# Exploring antibody mutations against a CdiI immunity protein

The target is a CdiI immunity protein domain-containing protein from Mycobacteriaceae.

Target sequence: MTDRPGITDSIAARQNMAAAVCEAFGFPREDWPMFARWAAAPLTPHDEEALYQYVDVMIAERCWKPTDDLLSHLIDLEVDGVELTADDIHRFVATLTTGAR

Starting antibody Fv, with the heavy (H:) and light (L:) chains each numbered sequentially: VH: EVQLVESGGGLVQPGGSLRLSCAASGFDFIYKSMNWVRQAPGKGLEWVSWIIGLRGTTYYADSVKGRFTISRDNAKNSLSLQMNSLRDEDTAVYYCARDEIAKLILYMDVWGQGTTVTVSS VL: DIQMTQSPSSVSASVGDRVTITCRASQGIRKNLAWYQQKPGKAPKFLIYAASNLYSGVPSRFSGSGSGTDFTLTISSLQPEDFATYYCLQRYDTPQTFGGGTKVEIK

The two are predicted to dock like this:
């Protein structure tokens, strides 16, 4: 970590996390720049909806062809007999991409 | 209001071709995967084809592979099914259907009213 | 391909009867099963997702259960508008496949 002003470090850290999220969830690399842009600033309502809709596309793809990634794992996950919802996954991806809500 | 309206059905001879269209309205079409499902007279439902993803990945039932092509025009909110080398067994009502996700499972929540294809000598 | 076997193929019933329809998958599909209702000349109508969850606006007399390979749809007290054909659908794996349907008809 540098001693530089925290805003650049904060943006770079969030963008590094966004790349890690994309890698862990198995999102296509051509989509990673979109997540980096979303990570750089607070999500607008429009971008939040776009992120949620993108995640829905990724979920739908795993329903047909399961993958060896975190998203396929989450789709199969049960916690105390309760399955995750799409909304849970949306919020999880959004929180990891942009930091704490 | 979410709506799907199929068109392009008709009478065609075996070996012929036909192109079905499905006009979508009332939702962000680009983000929803879309299906074609058919029903032969007096028979059950048969899934035909599916298009999903931002790149438009396509899937087909074995009975139509190589003969049918699903496509979408997101600028026009339109789904299409190009049907070539038609056979008597392709006679059916053809429905387009939109996918939705609930409980991390896909289901077809909105259907059109169908368009009829008759393949007959 | 996952084969979906519905039984019975038809049932004759009276208004007020309990009707149970079964659907069996040729391999485990977890809870990735939906139920659809279709009346003659109409498009299918969505009833149940994830084996047991009612779609919005579906009457509470409909219920679903099951996991793995064996699933049921139950209509607790049949109403005149429930005379229709019912289909199960698996979306666990490609190709997605419907059951053969169960026609519920008036006795």
């Amino acid at each position: 970590m540098t001693d530089r002003p925290g805003i650049t470090d904060s943006i770079a850290a969030r963008q590094n996390m966004a790349a890690a999220v994309c890698e862990a969830f198995g999102f296509p690399r051509e989509d990673w720049p979109m997540f980096a842009r979303w990570a750089a600033a607070p999500l607008t309502p429009h971008d939040e909806e776009a992120l949620y809709q993108y995640v829905d596309v990724m979920i739908a793809e795993r329903c047909w062809k399961p993958t060896d990634d975190l998203l396929s794992h989450l789709i199969d996950l049960e916690v105390d007999g309760v399955e995750l919802t799409a909304d849970d996954i949306h919020r999880f991806v959004a929180t990891l991409t942009t930091g704490a809500r | 209001e979410v709506q799907l309206v199929e068109s392009g059905g008709g009478l065609v001879q075996p070996g012929g071709s036909l192109r079905l269209s499905c006009a979508a309205s009332g939702f962000d079409f680009i983000y929803k995967s879309m299906n074609w499902v058919r029903q032969a007279p007096g028979k059950g439902l048969e899934w035909v084809s599916w298009i999903i993803g931002l790149r438009g990945t396509t899937y087909y039932a074995d009975s139509v592979k190589g003969r049918f092509t699903i496509s979408r025009d997101n600028a026009k909110n339109s789904l299409s099914l190009q049907m070539n080398s038609l056979r008597d067994e392709d006679t059916a009502v053809y429905y387009c259907a939109r996918d939705e996700i609930a409980k991390l499972i896909l289901y077809m929540d909105v259907w059109g009213q169908g368009t009829t294809v008759t393949v007959s000598s | 391909d996952i084969q979906m076997t519905q039984s019975p193929s038809s049932v004759s019933a009276s208004v007020g009867d309990r009707v149970t329809i079964t659907c069996r998958a040729s391999q485990g599909i977890r809870k990735n099963l939906a139920w659809y209702q279709q009346k003659p000349g109409k498009a299918p109508k969505f009833l149940i997702y994830a084996a047991s969850n009612l779609y919005s606006g579906v009457p509470s007399r409909f219920s679903g259960s099951g996991s793995g390979t064996d699933f049921t749809l139950t209509i607790s007290s049949l109403q005149p508008e429930d005379f229709a054909t019912y289909y199960c659908l698996q979306r666990y794996d490609t190709p997605q496949t419907f059951g053969g349907g169960t026609k519920v008809e008036i006795k």

All structures and binding effects described here come from computation, not measurement.

## 1. H:Y31Q

If the H:Y31Q variant were made, would it lose its grip on the target?

Prediction: Yes, its modelled grip is far looser than that of the starting design, which remains the current lead. In CDR-H1, H:Y31 rests against target Q53. Glutamine gives up that broad aromatic surface, a plausible cause of the loss, but the variant cannot be placed reliably, so its contacts are unknown.

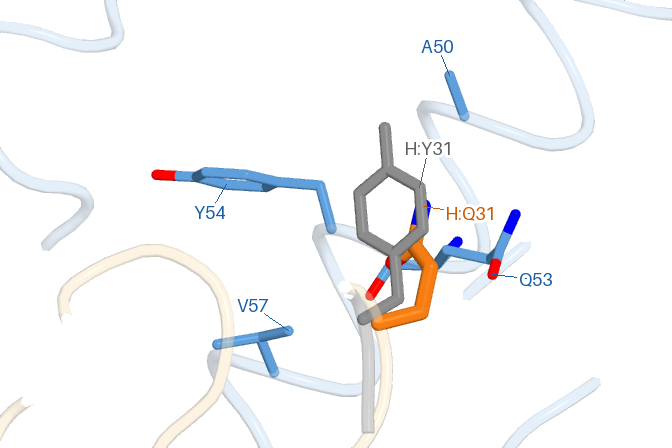
H:Y31Q is laid onto the starting pose, with the old side chain gray, the new one orange and target A50, Q53, Y54 and V57 blue. These views use one predicted model apiece and draw its polar contacts as dashes; only those that persist from model to model count as bonds in the text.

## 2. H:L104N

Can you tell whether H:L104N damages the interface?

Prediction: Yes, binding is expected to suffer badly. This CDR-H3 leucine nestles among target I59, I75, L84, T85, A86 and I89. No dependable pose emerges with asparagine, whose polar amide probably suits this largely hydrophobic pocket poorly.

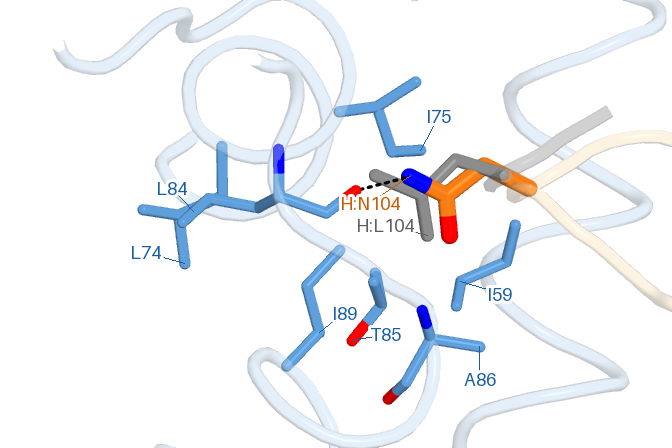
H:L104N is shown with target I59, L74, I75, L84, T85, A86 and I89.

## 3. L:R91N

Is L:R91N worth making?

Prediction: Probably, yes. A large gain in binding is predicted, and this candidate becomes the current lead. The CDR-L3 arginine only grazes target C63 and W64, and asparagine makes no lasting target contact.

Elsewhere, H:D28 gains packing and a hydrogen bond with target Q53, and H:Y31 reaches target V57. H:I52 leaves target A60, and L:R30 loses its salt bridge to target D76. Removing a bulky, charged side chain may let the antibody settle more favorably.

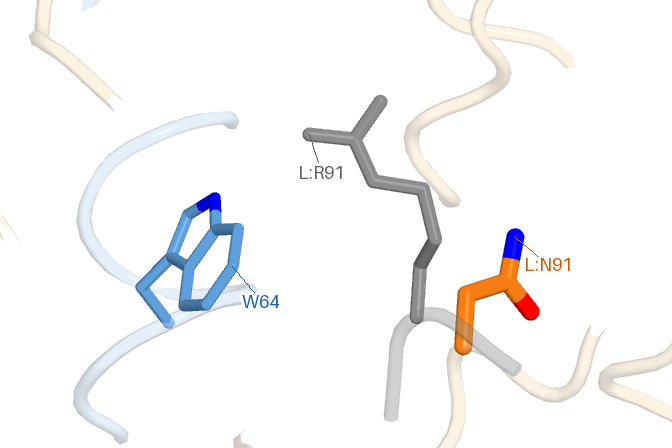
L:R91N is shown with target W64.

## 4. H:L54V

Would H:L54V loosen the antibody's hold?

Prediction: Yes, the computed hold weakens, so leucine stays. In CDR-H2, H:L54 lies against target Y54 and V57. Valine keeps only the V57 contact, suggesting that it is too short to span the patch.

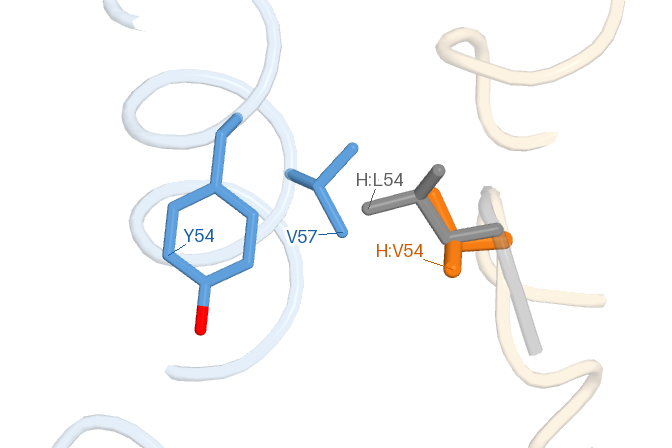
H:L54V appears beside target Y54 and V57.

## 5. H:L106D

Does H:L106D harm the interface?

Prediction: Yes, binding is expected to suffer, and the mutation is dropped. The CDR-H3 leucine presses against target A60 and C63, which aspartate merely brushes. A carboxylate is probably costly to place on this nonpolar surface, and the return of the salt bridge from L:R30 to target D76 does not make up for it.

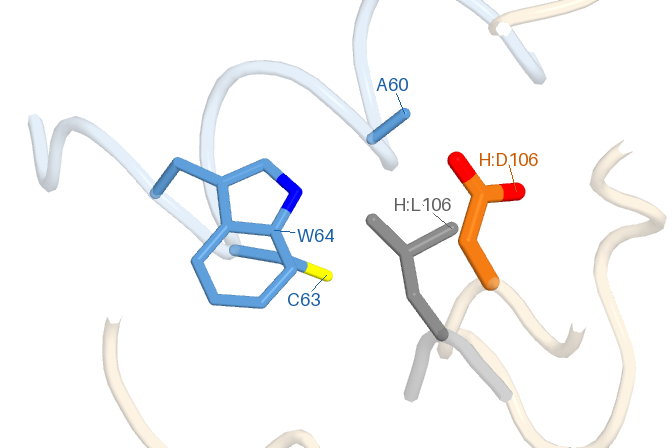
H:L106D is shown with target A60, C63 and W64.

## 6. H:S33A

Consider H:S33A. Is it worthwhile?

Prediction: Not for binding, where little change is expected, so serine stays. This CDR-H1 residue scarcely meets target A60, and alanine has no stable target contact. The serine hydroxyl appears dispensable.

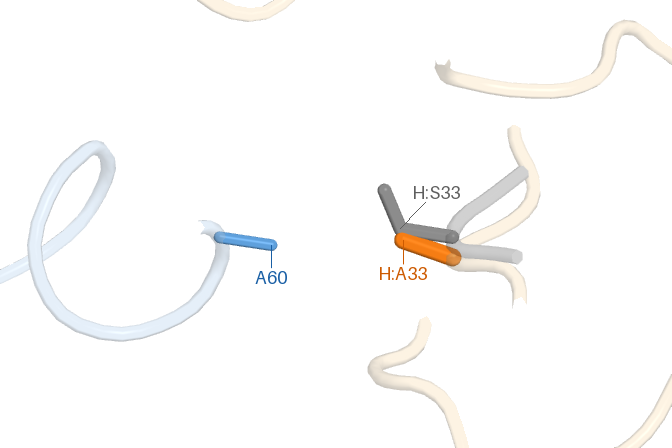
H:S33A appears beside target A60.

## 7. H:K103Y

Would an antibody carrying H:K103Y lose its grip?

Prediction: No, its modelled grip stays about the same, and the current lead stands. The CDR-H3 lysine forms a salt bridge with target E83, whereas tyrosine only skims target E83 and L84. The bridge may be worth little overall, since pairing charges means partly stripping them of water.

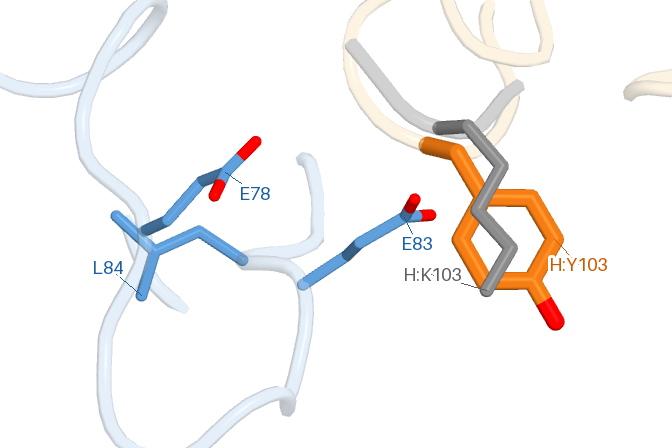
H:K103Y is shown with target E78, E83 and L84.

## 8. H:L54P

Can you say whether H:L54P damages the interface?

Prediction: Yes, predicted binding declines, and the candidate is set aside. Leucine's packing against target Y54 and V57 dwindles to a faint touch on V57, and H:D28 stops packing against target Q53. Proline also restricts the backbone, which may keep CDR-H2 from adjusting.

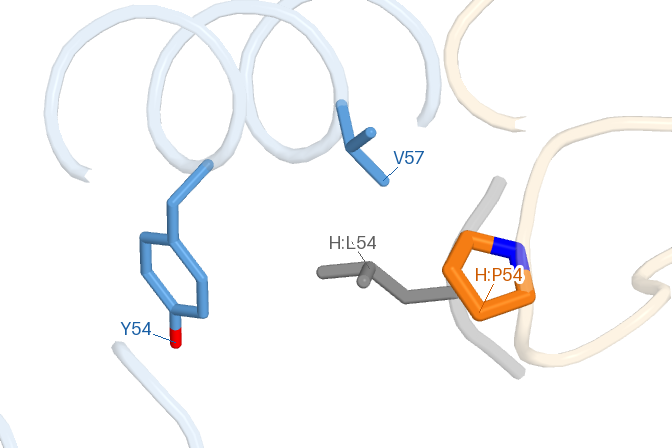
H:L54P appears beside target Y54 and V57.

## 9. L:N32F

Would L:N32F be worth adopting?

Prediction: Probably not; binding is predicted to fall, so asparagine stays. This CDR-L1 residue has no persistent target contact. Phenylalanine reaches target V79, and H:K103 gains a salt bridge to target E78. These added contacts do not explain the decline.

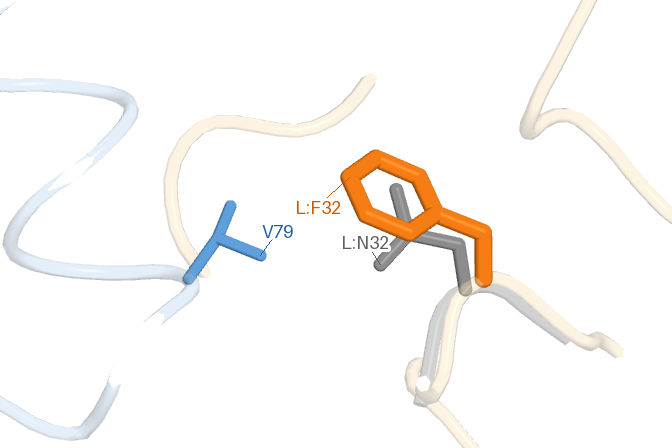
L:N32F is shown with target V79.

## 10. H:S33G

If H:S33G were introduced, would the hold slacken?

Prediction: Yes, a looser hold is computed, and the current lead stays. The light touch on target A60 disappears. In neighboring CDR-H2, H:I52 loses target E61, and H:L54 loses target Y54 and V57. Since alanine is tolerated here, a small side chain may help support the loops in a way that glycine cannot.

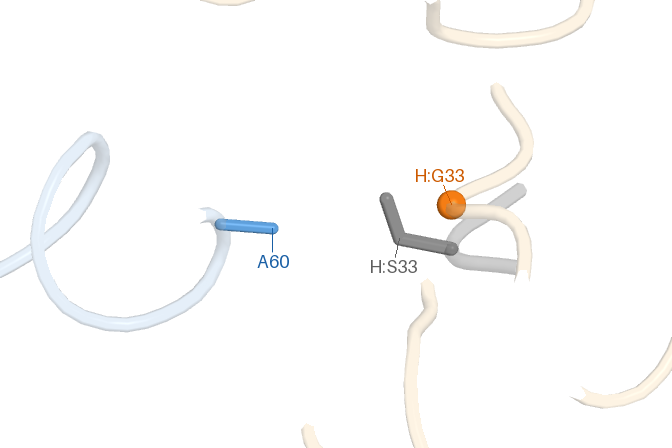
H:S33G appears beside target A60.

## 11. H:I105R

Does H:I105R hurt the interface?

Prediction: No, binding is expected to benefit, and this candidate becomes the current lead. At this CDR-H3 position, both side chains only graze target C63. Meanwhile, L:R30 gains salt bridges to target D76 and E78, while H:R55 loses its bridge to target E30. The benefit may be indirect, or the added positive charge may suit this acidic target.

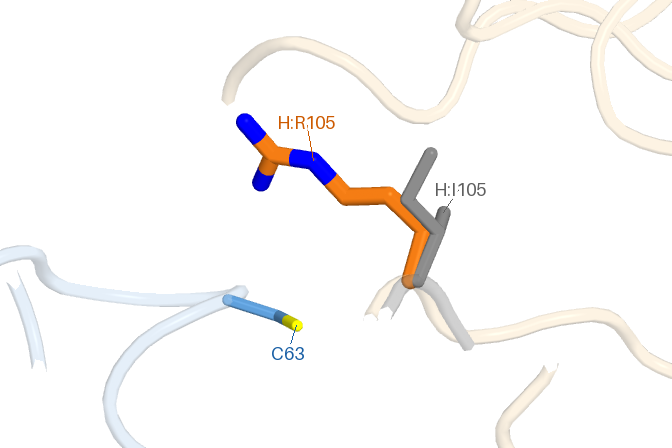
H:I105R is shown with target C63.

## 12. H:S33L

Is there a case for H:S33L?

Prediction: Probably not; predicted binding falls, and serine is retained. Serine brushes target A60, and leucine brushes both A60 and W64. Around it, H:W47, H:W50 and H:I52 lose their packing against target W64, A60 and V57, respectively. In exchange, H:R55 bridges to target E30, H:L104 meets target I59 and H:L106 meets target W64. The larger side chain may crowd its neighbors into a poorer arrangement.

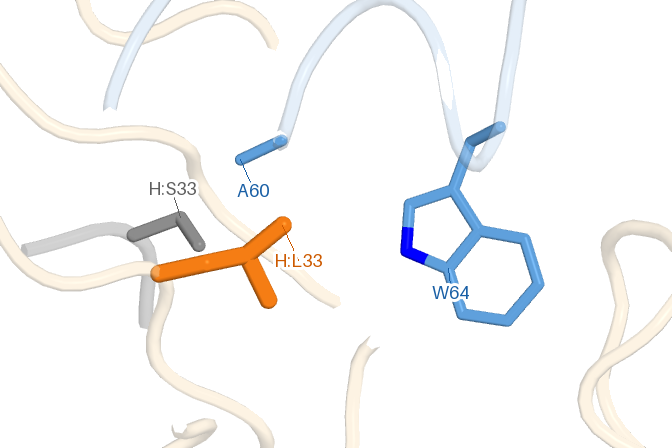
H:S33L appears beside target A60 and W64.

## 13. H:I52V + H:A102L + L:T94I

Would H:I52V + H:A102L + L:T94I cost the antibody its grip?

Prediction: No, the modelled grip tightens, and all three mutations enter the current lead. In CDR-H2, H:V52 keeps isoleucine's contact with target E61 but loses V57. In CDR-H3, neither H:A102 nor H:L102 steadily touches the target. In CDR-L3, L:I94 lies against target W64 as threonine does, perhaps offering the ring a more hydrophobic partner.

H:R55 regains its bridge to target E30, H:T57 hydrogen-bonds to target E61 and H:L104 reaches target I59, while H:W47 leaves target W64. This candidate alone cannot show which mutation is responsible.

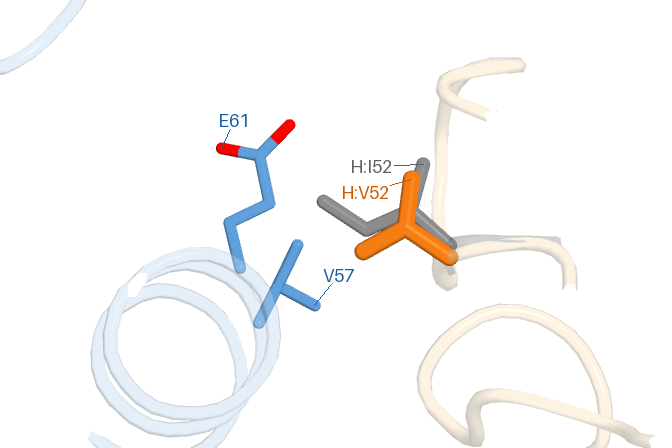
H:I52V is shown with target V57 and E61.

## 14. H:V52I

Can you tell whether the reversal H:V52I damages the interface?

Prediction: No damage is expected; predicted binding holds, and valine stays. Isoleucine keeps target E61 and restores the contact with V57, to no evident benefit. The previous gain therefore probably comes from H:A102L, L:T94I or both.

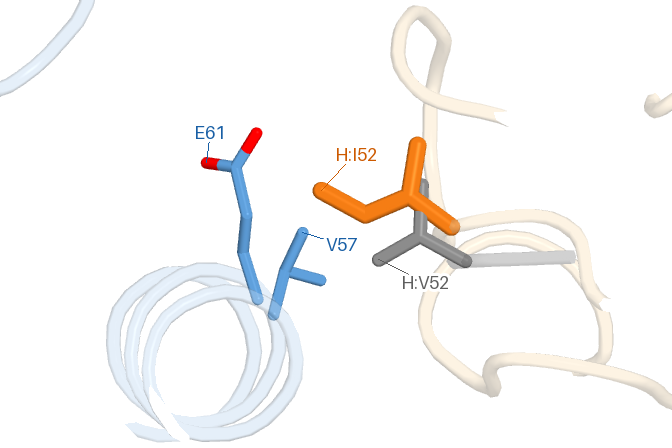
H:V52I appears beside target V57 and E61.

## 15. H:L54G

What about H:L54G: is it worth it?

Prediction: Not for binding, which is expected to stay about level, so leucine remains. Glycine gives up the contacts with target Y54 and V57, and H:L104 loses target I59. However, H:R55 now lies against target V57 and M58 and forms a salt bridge with E61. Glycine's flexibility may allow a compensation not seen with valine or proline, although those candidates come from an earlier lead.

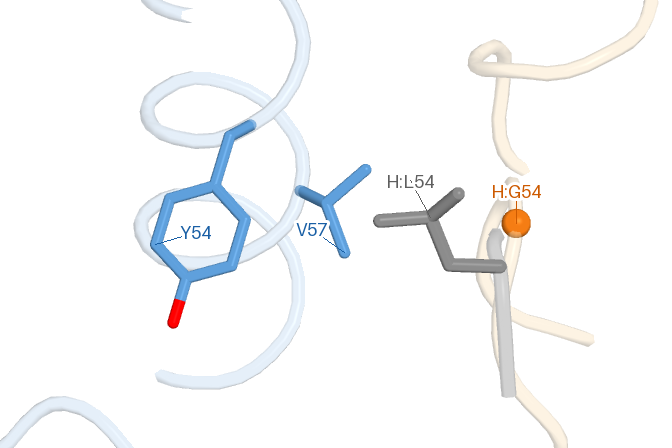
H:L54G is shown with target Y54 and V57.

## 16. H:L106W

If the H:L106W variant were made, would its hold weaken?

Prediction: Yes, its computed hold is far weaker, and the mutation is dropped. Leucine contacts target A60, C63 and W64, while tryptophan trades W64 for D56. H:T57 also loses its hydrogen bond to target E61, and H:L104 comes away from target L84 and T85. The large ring probably pushes CDR-H3 out of its close fit.

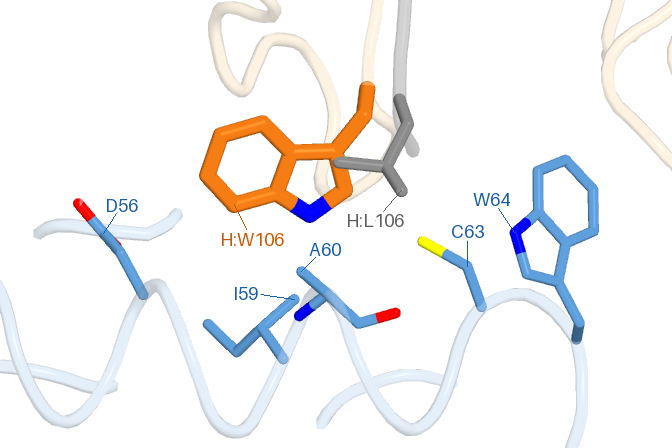
H:L106W is shown with target D56, I59, A60, C63 and W64.

## 17. H:L54I + H:L104I + L:Y92M

Does H:L54I + H:L104I + L:Y92M impair the interface?

Prediction: No, binding is expected to hold about steady, and the current lead is kept. H:I54 retains target V57 but loses Y54. H:I104 stays in leucine's pocket, exchanging target L84 for E83. In CDR-L3, L:M92 only skims target C63 and W64, as tyrosine does.

H:K103 gains a backbone-to-backbone hydrogen bond with target A86. H:R105 gives up the packing and hydrogen bond it now has with target C63, instead bonding to the backbone of target I75 and bridging to E83. Gains and losses may cancel, but the mutations' separate effects are unknown.

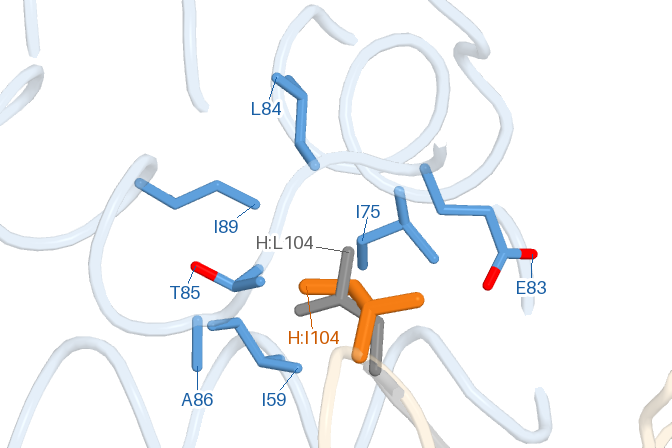
H:L104I is shown with target I59, I75, E83, L84, T85, A86 and I89.

## The final design and what the target wants

The best design is candidate 13, which carries H:I52V + H:A102L + H:I105R + L:R91N + L:T94I. Its interface is modelled with confidence, and it is predicted to bind far better than the starting antibody.

Final sequence: VH: EVQLVESGGGLVQPGGSLRLSCAASGFDFIYKSMNWVRQAPGKGLEWVSWIVGLRGTTYYADSVKGRFTISRDNAKNSLSLQMNSLRDEDTAVYYCARDEILKLRLYMDVWGQGTTVTVSS VL: DIQMTQSPSSVSASVGDRVTITCRASQGIRKNLAWYQQKPGKAPKFLIYAASNLYSGVPSRFSGSGSGTDFTLTISSLQPEDFATYYCLQNYDIPQTFGGGTKVEIK

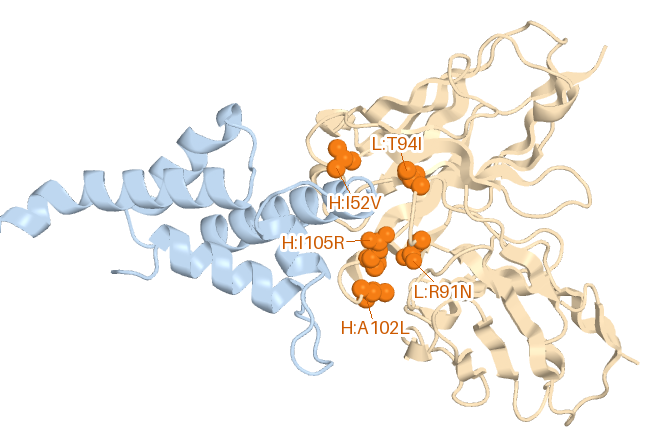
The final complex shows the target in pale blue and the antibody in pale orange, with side chains that differ from the start as orange spheres.

The predictions favor medium-sized aliphatic side chains at the heart of CDR-H3. H:L104 fills the pocket of target I59, I75, L84, T85, A86 and I89, while H:L106 covers target A60, C63 and W64. An aromatic residue is favored at H:31, against target Q53 and V57. H:W50, H:Y59, L:I94 and L:Q96 gather around target W64, and H:I101 meets target D56 and I59.

Polar contacts complete the modelled interface. H:R55 pairs with target E30 and D31, L:R30 with target D76, and H:T57 with target E61. Arginine is favored over isoleucine at H:105, where it hydrogen-bonds to the backbone of target C63. Positive charge is not welcome everywhere, however, as asparagine is strongly preferred to arginine at L:91.

The predictions argue against glutamine at H:31, asparagine at H:104, aspartate or tryptophan at H:106, and phenylalanine at L:32. They favor serine or alanine over glycine or leucine at H:33, and leucine over valine or proline at H:54, where glycine is also tolerated. Above all, they favor side chains that let the neighboring loops sit well against the target, which an extra contact does not guarantee.